# Fitting a helical minibinder to a Marinicella methylase

A protein surface that mixes aromatic rings, charged side chains and exposed backbone poses a chemical problem: a binder must cover the nonpolar parts while making up for the water it strips from the polar ones. The target here, a methylase from Marinicella, offers such a surface across a helix, strands and loops.

Target sequence: MSTKAAFSPACERNREPIWAELKKLIKSDDGVLLEIGAGTGQHAAFMAPQLTGLLWYPTDTRDKLAGIERWRQQADCERIQSPRVFRVGDSDWPVESGQADIVYTANTFHIMPSELVAKLIQQAGENMTKEARFVVYGPFKYGGNFTSVSNRDFDGQLKATADHQGIRDFEWIDELFHHAGFRFLKDIAMPANNQLLAYVKTG

Starting binder, 85 residues: DDDDDDDESEEEGAAYSRRLLRRQLRILAANSDDHEAVYRELKRILRKQARLIRRRQRSKNLGKYFETYRFMYRLYADYRYRHFR

Predicted starting complex, target first:
């Protein structure tokens, strides 16, 4: 592995649009954000320093942690916590139950098997408390329709890479959140034919 | 029955359609003691909008049709939250 931090051009392009909307979803008394599938760590390194009083917990599979740590060190922000191992499908939630005020994940729902998307949302429901928010960024289909030709083509590429990958139906995701005790809060159209979805735990 | 020939030459037409639909959903919700019937009707309206999007894939107003769908879905989800936990 390179001694330099891994770099994602996608994170470079989307960090500012995502931040512009994500910051509106973070309350002044929120104390903990849990990031699932932090990738390179670029989002934590960019966004966490712009917040006060919020601890940012980046998580990913073990092979990503060294890269996340390099970006964490470059950010020089004590609120970014040491990266933790969390693979969606693991039985253990990566922080204490009730601890996360915000759960944030970008570009994960179309990569992991649909069964694990459902399991993650169920786990979030079991471990998030009233008023905590789940925020997911990525492409989605609506009523069976792709929002763009580029998303349709991307879906074909995903399925060619692995049978379990693919752009998810928004309606299916929404039902999963509803059954896990969340209320639909926002669906924000983002650049590059992506969405930022926000759900709030209701009890 | 709804008109399948929505005016796709007008962004104002799409916005008007959304305002009209919001009004209809509010009236339906406010005046129905049969929450299950209202829930079914909201689903039917969403399916109809999805079919419209499928038919209008080449429309310059496609983005507005998706915005309307997402807005309709917001109203449906709010109703579901209020009445079906």
């Amino acid at each position: 592995m390179s001694t330099k931090a891994a770099f994602s051009p996608a994170c470079e392009r989307n960090r500012e649009p995502i931040w512009a909307e994500l910051k509106k979803l973070i309350k002044s008394d929120d104390g903990v954000l849990l990031e699932i599938g932090a990738g390179t760590g670029q989002h934590a390194a960019f966004m966490a320093p712009q917040l006060t009083g919020l601890l940012w917990y980046p998580t990913d599979t073990r092979d990503k942690l060294a890269g996340i740590e390099r970006w964490r060190q470059q950010a020089d922000c004590e609120r970014i916590q040491s990266p933790r191992v969390f693979r969606v499908g693991d039985s253990d939630w990566p922080v204490e139950s009730g601890q996360a005020d915000i759960v944030y994940t970008a570009n994960t729902f179309h990569i992991m098997p649909s069964e694990l998307v459902a399991k993650l949302i169920q786990q979030a429901g079991e471990n998030m408390t009233k008023e905590a928010r789940f925020v997911v960024y990525g492409p989605f289909k609506y009523g069976g329709n792709f929002t763009s030709v580029s998303n349709r083509d991307f879906d074909g590429q995903l399925k060619a890479t692995a049978d379990h990958q693919g752009i998810r139906d928004f309606e299916w995701i929404d039902e999963l959140f509803h059954h896990a005790g969340f209320r639909f809060l926002k669906d924000i159209a983002m650049p590059a034919n992506n969405q930022l979805l926000a759900y709030v735990k209701t009890g | 029955d709804d008109d399948d020939d929505d005016d796709e030459s007008e962004e104002e037409g799409a916005a008007y359609s959304r305002r009209l639909l919001r009004r209809q959903l509010r009236i339906l919700a406010a005046n129905s003691d049969d929450h299950e019937a209202v829930y079914r009707e909201l689903k039917r309206i969403l399916r109809k909008q999805a079919r419209l999007i499928r038919r209008r894939q080449r429309s310059k107003n496609l983005g507005k049709y998706f915005e309307t769908y997402r807005f309709m879905y917001r109203l449906y989800a709010d109703y579901r939250y209020r009445h079906f936990r």

All structures and effects on binding described here are computed, not measured. Each variant is compared with the baseline, the best design up to that point. Residues numbered up to 85 in this discussion are the binder's, and higher numbers are the target's.

1. The first variant has lysine in place of Tyr73, which lies in helix 3 against the target's Phe170, Glu171 and Asp174 and hydrogen bonds to Asp174. When this substitution is introduced, predicted binding is greatly weakened. No reliable arrangement of the complex emerges. Lysine might seem suited to acidic neighbors, but its flexible chain probably cannot replace a broad ring tipped with a hydroxyl. Tyr73 stays.

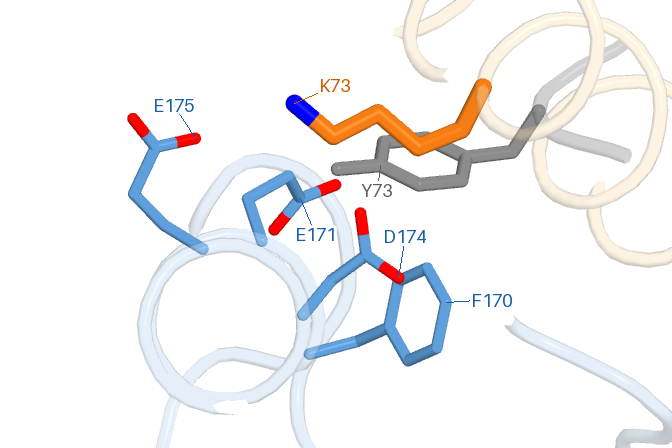
Lysine (orange) in place of the binder's Tyr73 (gray), with target residues Phe170, Glu171, Asp174 and Glu175 in blue. Throughout, dashed lines are the polar contacts of just the one model drawn; a bond that most other predictions lack is treated as absent in the text.

2. Tryptophan goes in place of Phe84, a loop residue whose backbone hydrogen bonds to the target's His178. The computed verdict is essentially unchanged binding, and the baseline stands. Tryptophan finds no lasting partner, which suggests that the original bond contributes little.

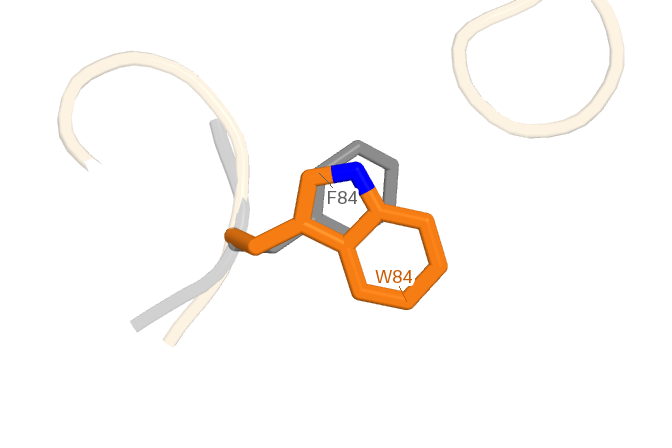
Tryptophan in place of Phe84, with no target residue near enough to draw.

3. Helix 3 receives glutamate in place of Arg70 and isoleucine in place of Tyr76. Arg70 rests on the target's Tyr142 and forms a salt bridge with Asp187, while Tyr76 hydrogen bonds to Glu175. The mutant's predicted binding is sharply diminished, and neither substitution is kept. Glu70 only grazes Asp187, Ile76 makes no steady contact, and the binder's Arg80 loses its salt bridge to Glu175 amid other shifts. Repulsion between Glu70 and Asp187 is a likely cause, although the two substitutions cannot be separated.

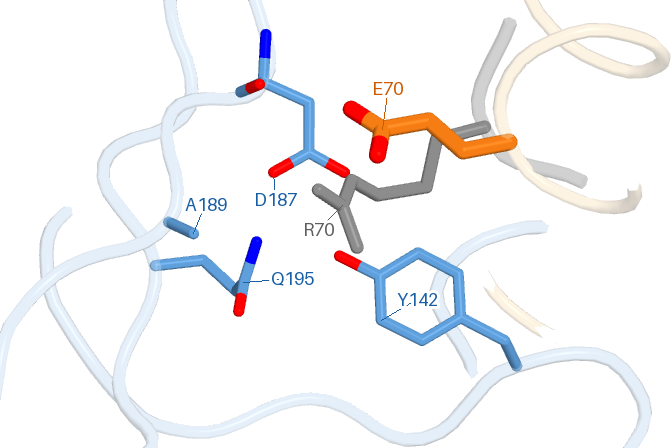
Glutamate in place of Arg70, with the target's Tyr142, Asp187, Ala189 and Gln195.

4. Valine goes in place of Phe66, a helix 3 residue lying against the target's loop residues Tyr142, Asn145 and Thr147. With valine, the binder is expected to bind more tightly, and this variant becomes the baseline. Val66 retains only the Thr147 contact, but Arg70 gains a hydrogen bond to the backbone of Asp187. The smaller side chain may let the helix settle more favorably.

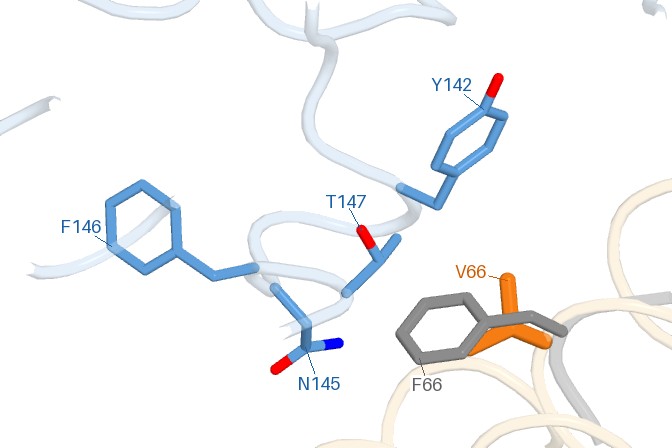
Valine in place of Phe66, with the target's Tyr142, Asn145, Phe146 and Thr147.

5. This variant has methionine in place of Leu62, which brushes the target's Thr147 from helix 3. With methionine present, the modelled target is engaged about as well as by the baseline, so Leu62 stays. Met62 skims Phe146 and Thr147, probably too lightly to matter.

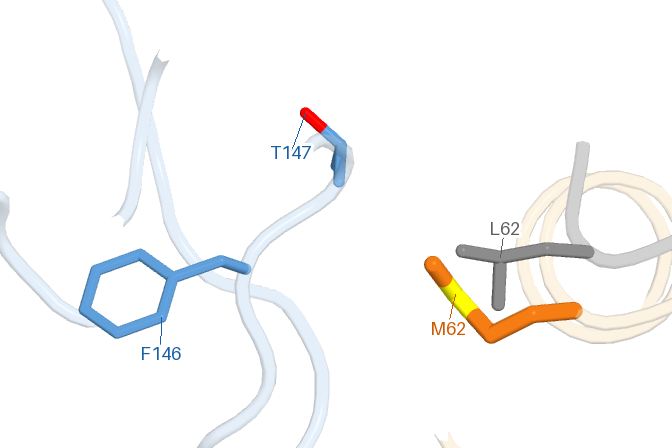
Methionine in place of Leu62, with the target's Phe146 and Thr147.

6. Arginine goes in place of Tyr69, which sits in helix 3 against the target's Tyr142 and Glu171 and hydrogen bonds to the latter. Owing to this substitution, the complex is predicted to weaken greatly, and Tyr69 stays. The binder can no longer be placed with confidence. As at position 73, a complementary charge seems a poor exchange for a ring that both packs and hydrogen bonds.

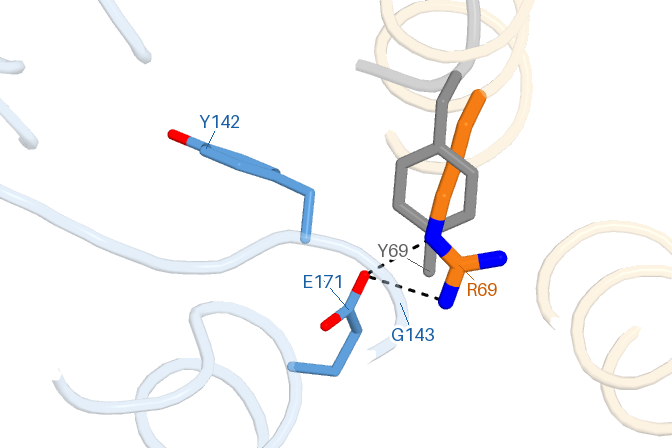
Arginine in place of Tyr69, with the target's Tyr142, Gly143 and Glu171.

7. This variant has asparagine in place of Tyr39 and lysine in place of Arg74. Tyr39, in helix 2, just reaches the target's Glu175, and Arg74, in helix 3, leans on Phe184. When the pair is introduced, predicted binding improves, and both join Val66 in the baseline. Asn39 has no steady target contact, and Tyr76 loses its hydrogen bond to Glu175. Lys74 still leans on Phe184 and hydrogen bonds to the backbones of Phe184 and Leu185, despite the nearby positive charge of Arg183. Its amino group may suit the strand's carbonyl oxygens, but neither substitution can be credited alone.

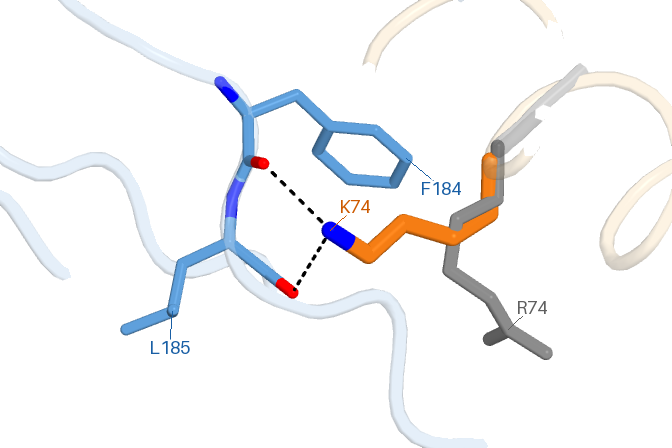
Lysine in place of Arg74, with the target's Phe184 and Leu185.

8. Glutamine goes in place of Arg85, the binder's terminal residue, which grazes the target's Thr202. The verdict is about the same predicted binding, and Arg85 stays. Gln85 brushes His178 instead, and Val66 rests more firmly on Thr147, apparently to little net effect.

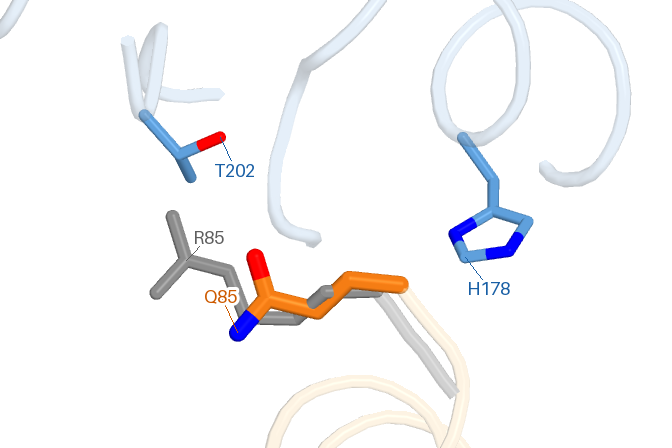
Glutamine in place of Arg85, with the target's His178 and Thr202.

9. This variant has methionine in place of Ala50 and tyrosine in place of Arg70. Ala50, in helix 2, nestles against the target's Gly143 and hydrogen bonds through its backbone to Asn145. Arg70 touches Tyr142 and holds both the side chain and backbone of Asp187. The mutant's computed binding is severely diminished, and both substitutions are dropped. No dependable structure results. Crowding at position 50 and a rigid, uncharged ring at position 70 are both plausible causes.

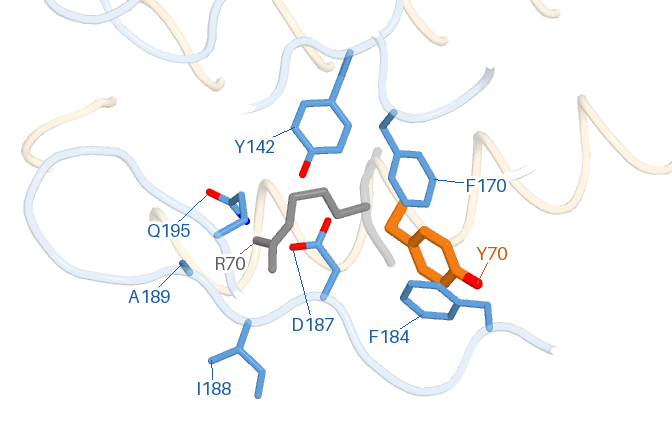
Tyrosine in place of Arg70, with target residues including Tyr142, Phe170, Phe184 and Asp187.

10. Tyrosine in place of Arg70, the partner of the target's Tyr142 and Asp187, now comes with alanine in place of Arg85, which skims Thr202. With this pair, the binder is expected to bind far less tightly, and the baseline stands. Its placement is again uncertain. Tyr70, shared with the preceding variant, is the likelier cause, though it is never tested alone.

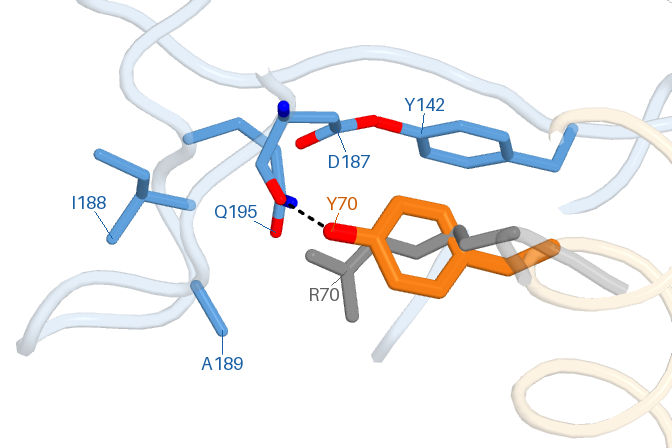
Tyrosine in place of Arg70, with the target's Tyr142, Asp187, Ile188, Ala189 and Gln195.

11. Asparagine goes in place of Ala29, a helix 1 residue without a regular target partner. With asparagine present, the target is predicted to be engaged about as well as before, and Ala29 stays. Asn29 also remains off the interface, which probably explains the result.

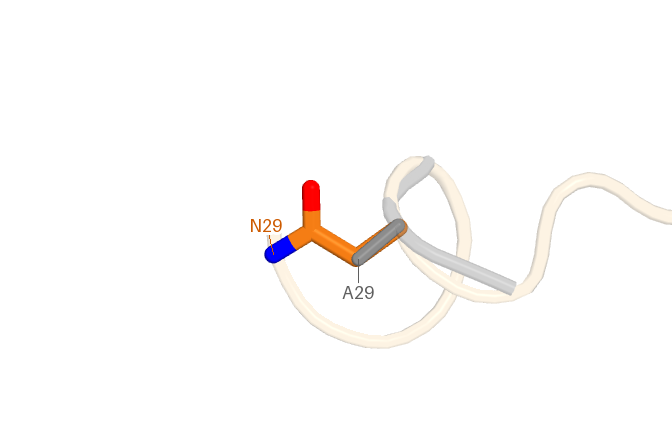
Asparagine in place of Ala29, with no target residue near enough to draw.

12. This variant has phenylalanine in place of Val66, which now only grazes the target's Thr147, and serine in place of Lys74, which bonds to the backbones of Phe184 and Leu185. Under these substitutions, the modelled complex stays about as strong as before, and neither is adopted. Phe66 regains Tyr142, Asn145 and Thr147. Ser74 touches Phe184 without the hydrogen bonds, and Arg70 loses its salt bridge and backbone bond to Asp187. Recovered packing may offset the polar losses, so that salt bridge appears dispensable in this setting.

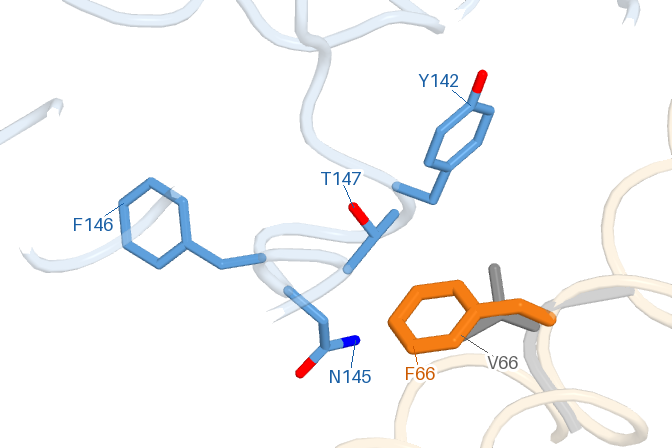
Phenylalanine in place of Val66, with the target's Tyr142, Asn145, Phe146 and Thr147.

13. Isoleucine goes in place of Arg85, which lightly touches the target's Thr202. When it is introduced, predicted binding is weakened, and Arg85 stays. Ile85 makes no lasting contact. Since glutamine also gives up Thr202 without penalty, the contacts do not explain this result.

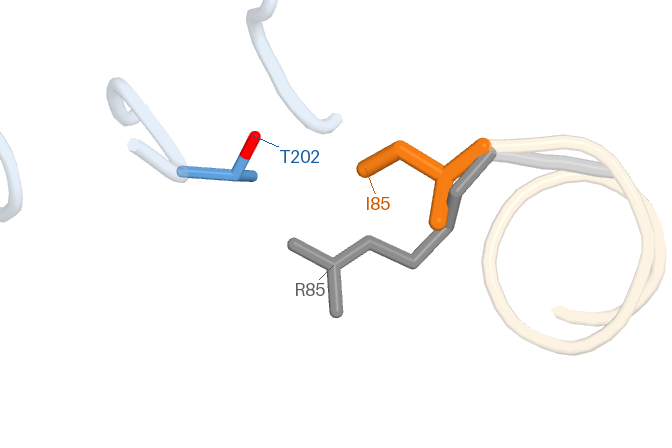
Isoleucine in place of Arg85, with the target's Thr202.

14. Histidine goes in place of Tyr81, which lies in helix 3 against the target's Arg183 and Thr202. The computed verdict is roughly unchanged binding, and Tyr81 stays. His81 keeps both contacts, suggesting that a smaller ring suffices.

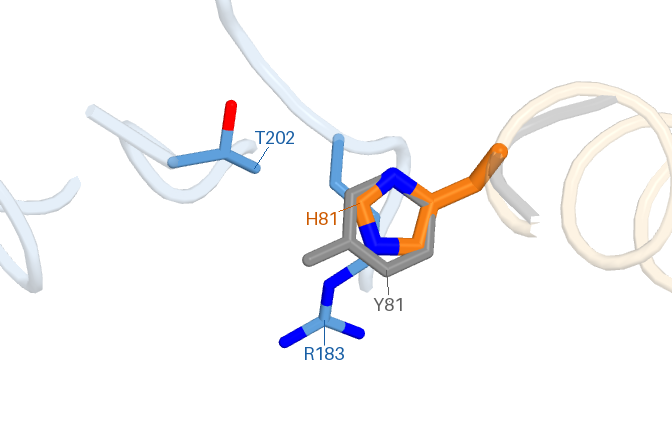
Histidine in place of Tyr81, with the target's Arg183 and Thr202.

15. Lysine goes in place of Ala50, which touches the target's Gly143 and bonds through its backbone to Asn145. The mutant's predicted binding is greatly diminished, and Ala50 stays. Lys50 still meets Gly143 but loses the backbone bond. The binder's Gln57 gains a hydrogen bond to Asn145, while Lys74 loses its bond to Phe184. A long, charged side chain probably fits poorly so near the loop and shifts the binder.

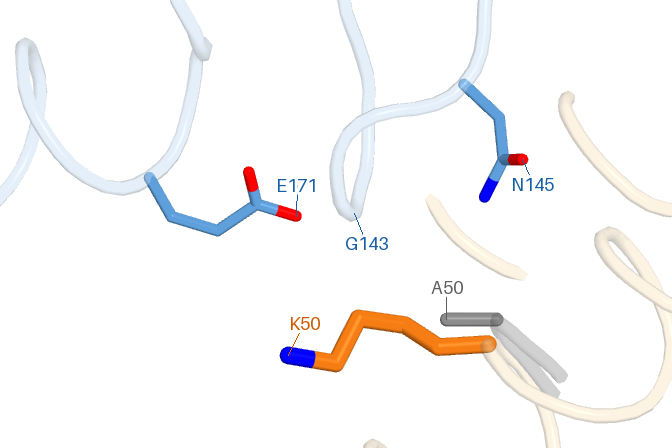
Lysine in place of Ala50, with the target's Gly143, Asn145 and Glu171.

16. This variant has leucine in place of Tyr69, the partner of the target's Tyr142 and Glu171, and glutamate in place of Lys74, which bonds to the backbones of Phe184 and Leu185. Owing to the pair, the complex is predicted to weaken greatly, and the baseline stands. No trustworthy arrangement emerges. Leucine lacks tyrosine's ring and hydroxyl, and a carboxylate cannot donate hydrogen bonds to backbone carbonyls, so either substitution could be responsible.

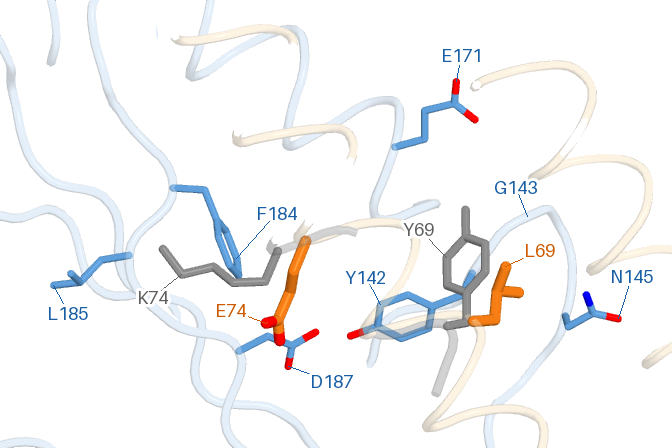
Leucine in place of Tyr69 and glutamate in place of Lys74, with target residues including Tyr142, Glu171, Phe184 and Leu185.

The best design overall is variant 7, carrying Asn39, Val66 and Lys74. It is predicted to bind better than the starting design, and its interface is modelled with confidence.

Final sequence: DDDDDDDESEEEGAAYSRRLLRRQLRILAANSDDHEAVNRELKRILRKQARLIRRRQRSKNLGKYVETYRFMYKLYADYRYRHFR

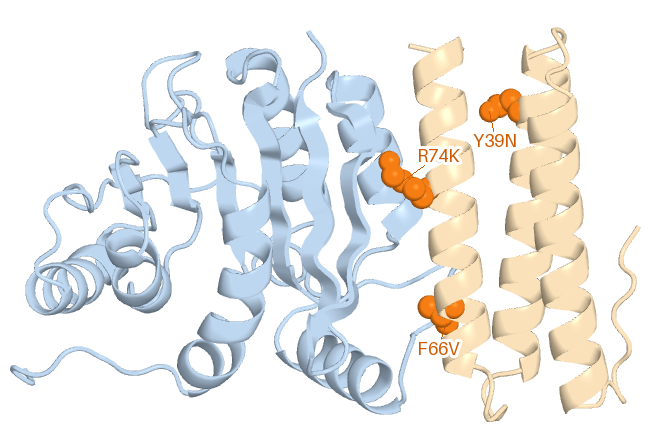
The final complex, with the target in pale blue, the binder in pale orange and the side chains that differ from the start as orange spheres.

The predictions favor a binder that meets this target mainly through helix 3. Tyrosines at 69 and 73 lay their rings against the target's Tyr142 and Phe170 while hydrogen bonding to Glu171 and Asp174. Arginine at 70 suits Tyr142 and Asp187, and lysine at 74, adopted together with Asn39, reaches the strand backbone. Valine is preferred to phenylalanine at 66 when changed alone, and either tyrosine or histidine serves at 81. In helix 2, a small alanine at 50 fits beside the target's Gly143. The binder's Ile53 on Asn145, Ala77 on Phe184, and Arg80 paired with Asp174 and Glu175 complete the interface, though no variant tests them.

The predictions disfavor trading either central tyrosine for a positive charge, or placing lysine at 50 or isoleucine at 85. On the evidence of paired substitutions only, they also argue against glutamate or tyrosine at 70, and against leucine at 69 combined with glutamate at 74.